# Mutating a nanobody against a helix-turn-helix transcriptional regulator

Target, a helix-turn-helix transcriptional regulator from Gammaproteobacteria (possibly one domain of it): MGKITQGEALRKLRVEVLGLKQDEYAKLVSVSRKTLSDVENNRGNYSADIINKIFKPFGLQTGLVPISKSLIASLFS

Starting nanobody, numbered sequentially along the chain: QVQLQESGGGLVQAGGSLRLSCAASGSLPSNNSWGWYRQAPGKEREFVATILWDGEALYADSVKGRFTISRDNAKNTVYLQMNSLKPEDTAVYYCAVVQQLGPSITDFEVYWGQGTQVTVSS

Predicted complex (target, then binder):
Amino acid sequence: MGKITQGEALRKLRVEVLGLKQDEYAKLVSVSRKTLSDVENNRGNYSADIINKIFKPFGLQTGLVPISKSLIASLFS
Amino acid sequence: QVQLQESGGGLVQAGGSLRLSCAASGSLPSNNSWGWYRQAPGKEREFVATILWDGEALYADSVKGRFTISRDNAKNTVYLQMNSLKPEDTAVYYCAVVQQLGPSITDFEVYWGQGTQVTVSS
């Protein structure tokens, strides 16, 4: 996938894969329509739990990457 | 590259049952989800069911209690058991896989099958 925002990805998946309106999708993932709209439009800051909940129907979730090799080494010493 | 092939569609009387299959070829890592979708003539495609890698399933309200999604990871295949079929279930049924390619939630691919026709007569 090229460089798209998280909100653009969500809209693409909702519209092109599921074919659901925002209200229908919000109900499916048990969030408010406002929360869904905010996430799709890159408004506000939402927890990883909320983001993972919203993307759950597609089996997608947030992950972590190491920012340096020395950090990784210190965690396992 | 993943290729998906649906099978099991056909003509059935209302109240009857069908079992759809969707088989994947190619490399398909475990971090994916499978879904079933349907499109009737003149209507938008609609979500039917999805199953996650851990076996958790989600259903559209219109099919809850009648349809069951399952997966066999050893065969790279997902199934949709459709019971108590109604004429309103008449549609082309598509399977799709969403595969996460990395830790970023925006790093994914979507693969679609070609569809299988289900026709429910009254």
């Amino acid at each position: 996938m090229g460089k798209i925002t998280q909100g653009e990805a969500l809209r693409k998946l909702r519209v092109e894969v599921l074919g659901l309106k925002q209200d229908e999708y919000a109900k499916l993932v048990s969030v408010s329509r406002k929360t869904l709209s905010d996430v799709e439009n890159n408004r506000g800051n939402y927890s990883a739990d909320i983001i993972n909940k919203i993307f759950k129907p597609f089996g997608l979730q947030t992950g972590l990457v190491p920012i340096s090799k020395s950090l990784i080494a210190s965690l396992f010493s | 590259q993943v290729q998906l092939q649906e099978s099991g569609g056909g003509l059935v009387q209302a109240g009857g049952s069908l079992r759809l299959s969707c088989a994947a070829s190619g490399s398909l890592p475990s971090n994916n989800s499978w879904g079933w979708y349907r499109q009737a003539p003149g209507k938008e495609r609609e979500f039917v069911a999805t199953i996650l890698w851990d076996g958790e399933a989600l259903y559209a309200d219109s099919v809850k209690g009648r349809f069951t999604i399952s997966r066999d990871n050893a065969k790279n295949t997902v199934y949709l058991q459709m019971n108590s079929l109604k004429p309103e279930d008449t549609a082309v049924y598509y399977c799709a896989v969403v595969q996460q390619l990395g830790p970023s939630i925006t790093d994914f691919e979507v693969y679609w099958g070609q569809g299988t026709q289900v026709t429910v007569s009254s």

All structures and changes in binding described here were computed, not measured in the laboratory.

## 1. S33A

The model indicated that S33A left the interface intact. In CDR1, serine had packed on target F58 and hydrogen-bonded to its backbone. Alanine kept the packing but had no hydroxyl for the bond, which therefore seemed dispensable, although a new backbone hydrogen bond between binder F47 and target L18 may have compensated. The starting nanobody remained the parent.

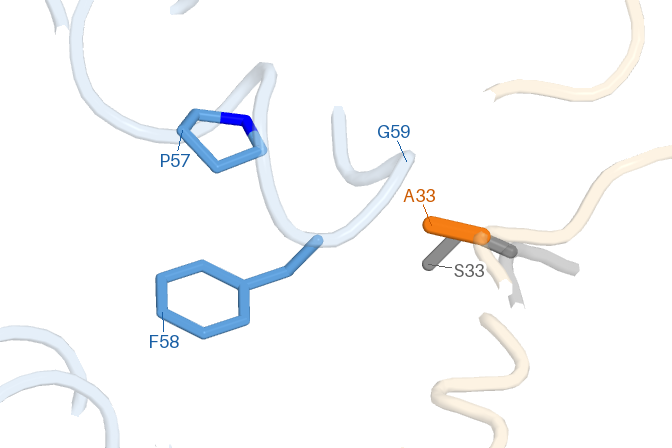
S33A beside target P57, F58 and G59, with the old side chain gray, the new one orange and target residues blue. In every panel, a dashed line is a polar contact in that particular model; the description keeps to bonds found in a majority of the models.

## 2. L58I

Predictions placed L58I level with the parent. This CDR2 leucine had rested on target P57, and isoleucine touched target L28 as well, while binder I105 lost contact with target T62. The two hydrophobic isomers apparently suited this nonpolar patch equally well, and leucine stayed.

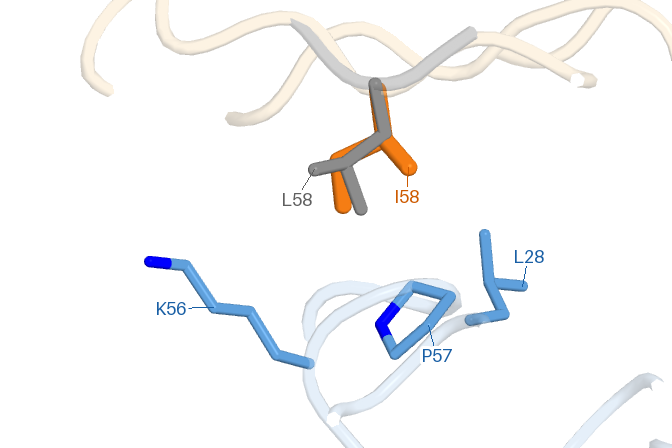
L58I with target L28, K56 and P57.

## 3. L52A

The predicted interface with L52A was better than that of the parent. Alanine still packed on target K56, as leucine had, but two CDR2 neighbors now joined it: W53 lay against the lysine and D54 formed a salt bridge with it. Binder S33 moved its hydrogen bond from the backbone of target F58 to that of P57, and binder T50 and P103 lost contacts.

The smaller side chain probably let the loop settle around K56, whose hydrocarbon stem suits an aromatic ring and whose charged tip suits a carboxylate. This design became the parent.

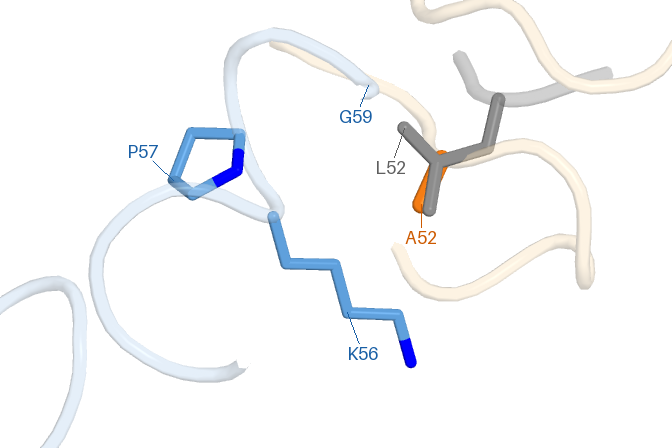
L52A with target K56, P57 and G59.

## 4. P103V/T106Y/F108W

P103V/T106Y/F108W left the nanobody a weaker predicted binder. All three mutations lay in CDR3. Valine kept proline's contact with target V65 and added a backbone hydrogen bond to target G63. Tyrosine at 106 touched target T5 and Q6 instead of Q6 and A9, and tryptophan at 108 held target L13 and L60 but also lost A9.

The larger rings may have fitted poorly against the helix bearing A9, though no single mutation could be blamed. None was kept.

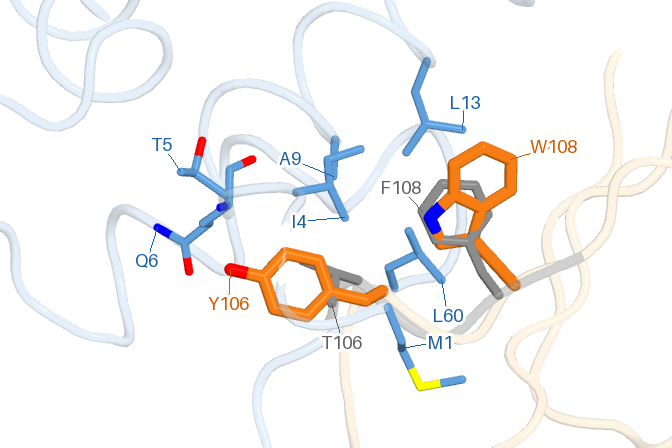
T106Y and F108W with target T5, Q6, A9, L13 and L60.

## 5. N32S/S33Q/T106Y

According to the model, N32S/S33Q/T106Y greatly weakened the interface. No reliable binding arrangement emerged, so the new contacts were unknown. In the parent, N32 of CDR1 had grazed target G59, S33 had packed on target F58 and bonded to the backbone of P57, and T106 had met target Q6 and A9.

Glutamine may have been too long for a site that accepted serine and alanine, but its effect could not be separated from the others. The parent stood.

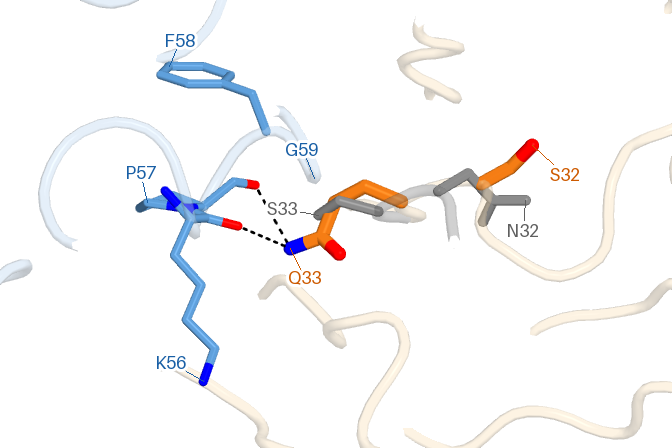
S33Q and N32S with target K56, P57, F58 and G59.

## 6. F108Q

F108Q ranked below the parent in the predictions. The CDR3 phenylalanine had spanned target A9, L13 and L60, whereas glutamine reached only L60. A polar amide was probably a poor substitute for a flat hydrophobic ring on this aliphatic surface. Phenylalanine was retained.

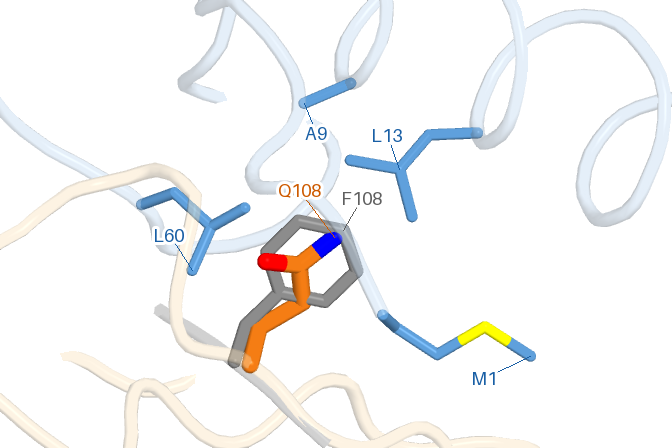
F108Q with target A9, L13 and L60.

## 7. I105Y

With I105Y, the computed interface was about as good as the parent's. In CDR3, isoleucine had packed on target Q6, F55, L60 and Q61. Tyrosine kept these, added target I51 and T62, and hydrogen-bonded to target N52. Binder W53, P103 and T106 lost or exchanged partners, which may have offset the additions. The site had room for a ring but did not reward it, and the mutation was dropped.

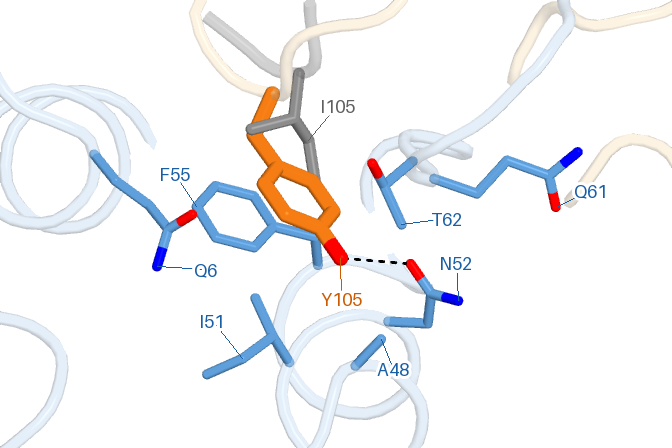
I105Y with target Q6, I51, N52, F55, Q61 and T62.

## 8. I105K

I105K left the nanobody an equally good binder in the predictions. Lysine gave up isoleucine's contact with target Q6, but packed on target I51, N52, F55, L60 and Q61 and hydrogen-bonded to N52 and T62. Its methylene chain presumably stood in for isoleucine while its amine found polar partners, which could have repaid the cost of shedding water. The parent was unchanged.

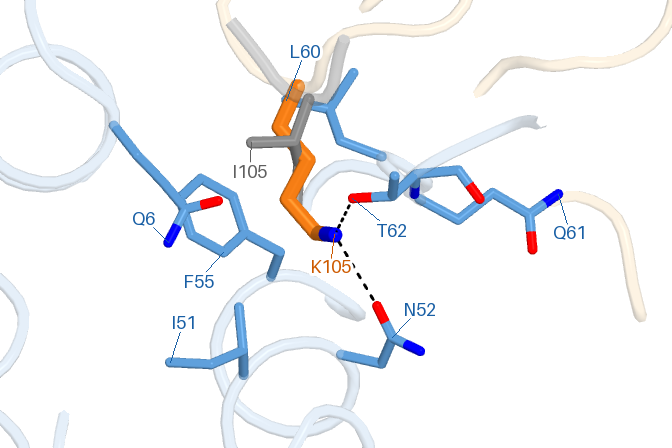
I105K with target I51, N52, F55, L60, Q61 and T62.

## 9. P29N

The model indicated that P29N strengthened the interface. Neither residue at this CDR1 position made steady contact with the target. Elsewhere, binder W53 gained target Q61 and binder I105 regained target T62, but similar contacts had appeared in designs 7 and 8 without benefit, so they did not explain the result. Removing proline's backbone constraint may have helped the loop indirectly. P29N was carried forward.

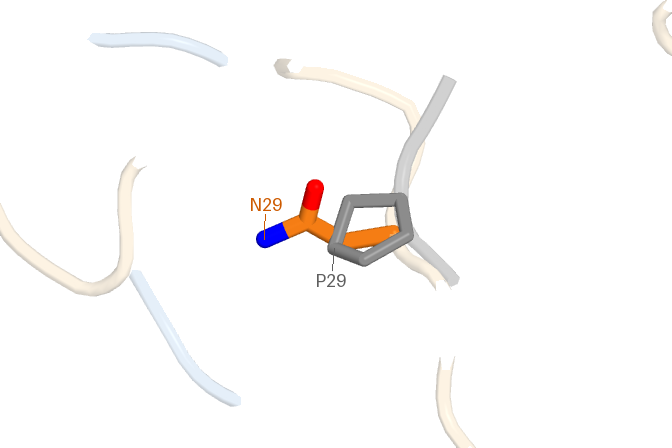
P29N, with the old binder laid onto the new pose and no target residue close enough to be drawn.

## 10. L58F/Q99I/L101R

Predictions placed L58F/Q99I/L101R above the parent. Phenylalanine at binder position 58 kept leucine's contacts with target L28 and P57 and extended to K56. Nearby, binder T50 gained a hydrogen bond to the backbone of P57, while binder T106 lost target Q6. CDR3 positions 99 and 101 made no steady target contact before or after.

An aromatic face is well suited to a proline ring and a lysine stem, making L58F a plausible contributor, but it was not tested alone. All three mutations entered the new parent.

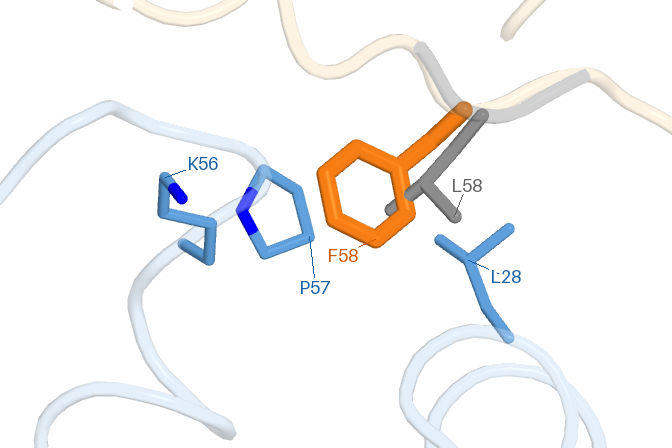
L58F with target L28, K56 and P57.

## 11. Q100W

The predicted interface with Q100W was worse than that of the parent. This CDR3 glutamine had packed on target L60 and hydrogen-bonded to the backbone of target Q61. Tryptophan packed on target F58 and L60 but lost the bond, and the nanobody shifted on the target. Despite new contacts elsewhere, binder T50, A52 and W53 lost their interactions with target P57, K56 and Q61, respectively.

The bulky ring seemed to have both removed a polar anchor and displaced CDR2. Glutamine stayed.

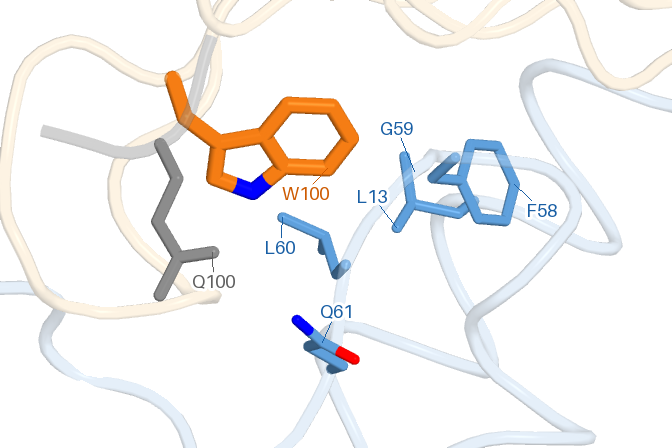
Q100W with target L13, F58, G59, L60 and Q61.

## 12. I105V

I105V left the nanobody with about the same predicted binding strength. Although one carbon smaller, valine reached the same target residues as isoleucine: Q6, F55, L60, Q61 and T62. The extra carbon apparently contributed little, and the mutation was not adopted.

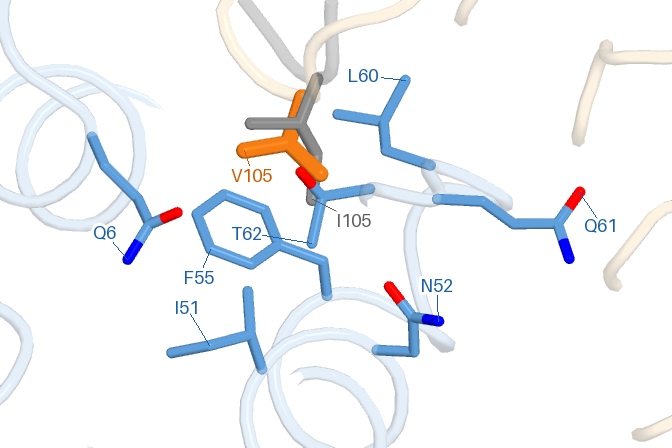
I105V with target Q6, F55, L60, Q61 and T62.

## 13. D54E/F58G/V98W

In the model, D54E/F58G/V98W weakened the interface severely. The nanobody could not be placed with confidence, leaving only the old contacts as a guide. Binder D54 had formed a salt bridge with target K56, binder F58 had covered target L28, K56 and P57, and V98 of CDR3 had packed on target F58 and L60.

Glutamate preserved the charge but changed its reach, glycine removed a whole ring, and tryptophan may have overfilled the space occupied by valine. Any of these could have contributed, and all were discarded.

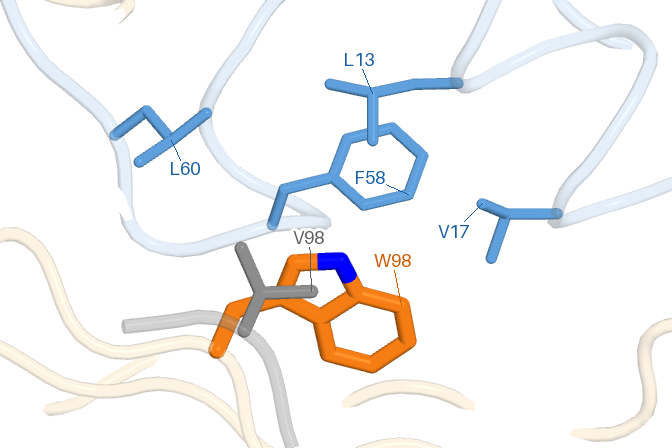
V98W with target L13, V17, F58 and L60.

## 14. I105L

I105L ranked level with the parent in the predictions. Leucine reproduced isoleucine's packing on target Q6, F55, L60, Q61 and T62. Binder T50 lost its bond to the backbone of target P57, and binder V98 lost target L60, at no evident cost. Like the earlier substitutions here, this suggested that the site accepted nonpolar carbon in many shapes. Isoleucine remained.

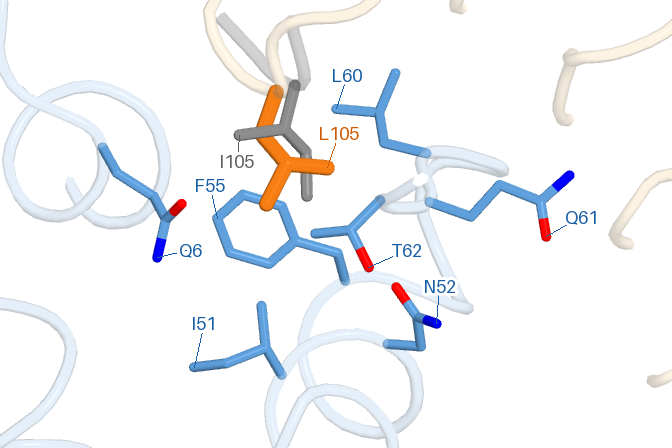
I105L with target Q6, F55, L60, Q61 and T62.

## 15. S30A

With S30A, the computed interface was better than the parent's. Neither serine nor alanine touched the target steadily, but the next CDR1 residue, N31, gained a hydrogen bond to target Q61. The mutation may have altered the loop's preferred shape enough to bring the two amides together. It was carried forward.

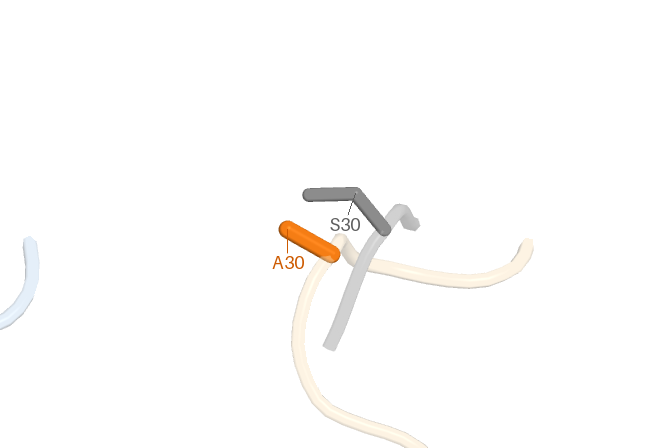
S30A, with the old binder laid onto the new pose and no target residue close enough to be drawn.

## 16. P103T

P103T left the nanobody an equally good predicted binder. Proline in CDR3 had packed on target V65, and threonine touched both V65 and its neighbor L64. This contact with a target loop did not appear to need proline's rigidity, and the parent was retained.

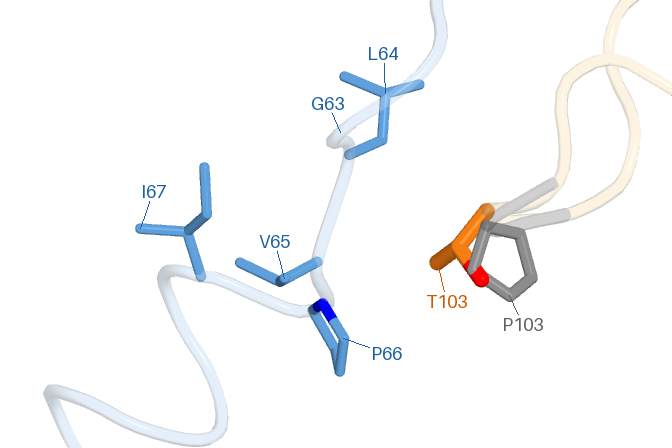
P103T with target G63, L64, V65, P66 and I67.

## The final design

Design 15 was the best overall, carrying P29N/S30A/L52A/L58F/Q99I/L101R. Its interface was modeled with confidence, and it was predicted to bind far better than the starting nanobody.

Final sequence: QVQLQESGGGLVQAGGSLRLSCAASGSLNANNSWGWYRQAPGKEREFVATIAWDGEAFYADSVKGRFTISRDNAKNTVYLQMNSLKPEDTAVYYCAVVIQRGPSITDFEVYWGQGTQVTVSS

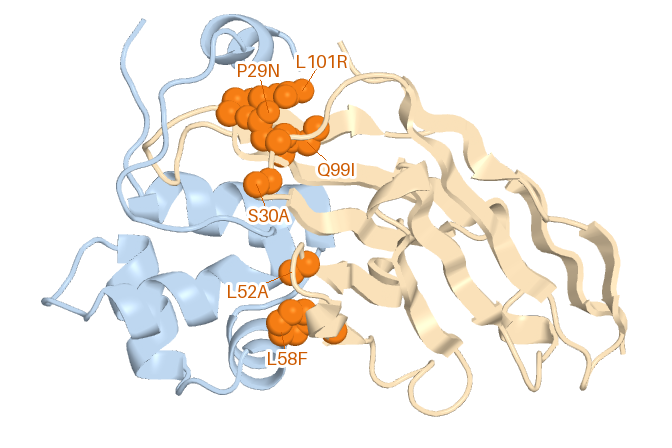
The final complex, with the target pale blue, the binder pale orange and side chains that differ from the start as orange spheres.

## What the target wants from a binder

The predictions favored a close fit around target K56 and P57. A small alanine at binder position 52 was accompanied by W53 packing on the lysine and D54 joining E56 in salt bridges to it. Binder F58 covered the adjoining patch, although its benefit was seen only in combination.

In CDR3, they favored phenylalanine at 108 against target A9, L13 and L60, and glutamine at 100 bonded to the backbone of target Q61. Position 105 accepted aliphatic, aromatic and lysine side chains alike, and 103 accepted threonine. In CDR1, position 33 accepted serine or alanine, while asparagine at 29 and alanine at 30 helped without steadily touching the target.

The framework supplied further contacts that no mutation tested. Binder Y37, F47 and W112 covered the hydrophobic surface around target V17 and L18, binder R45 bonded to the backbone of target E16, and binder D61 paired with target K27.

The predictions argued against glutamine at binder position 108 and tryptophan at 100. Less certainly, because these mutations came in groups, they discouraged larger side chains at 33, 98, 106 and 108, and glycine at 58. Overall, they favored side chains sized to preserve their neighbors' contacts over added bulk.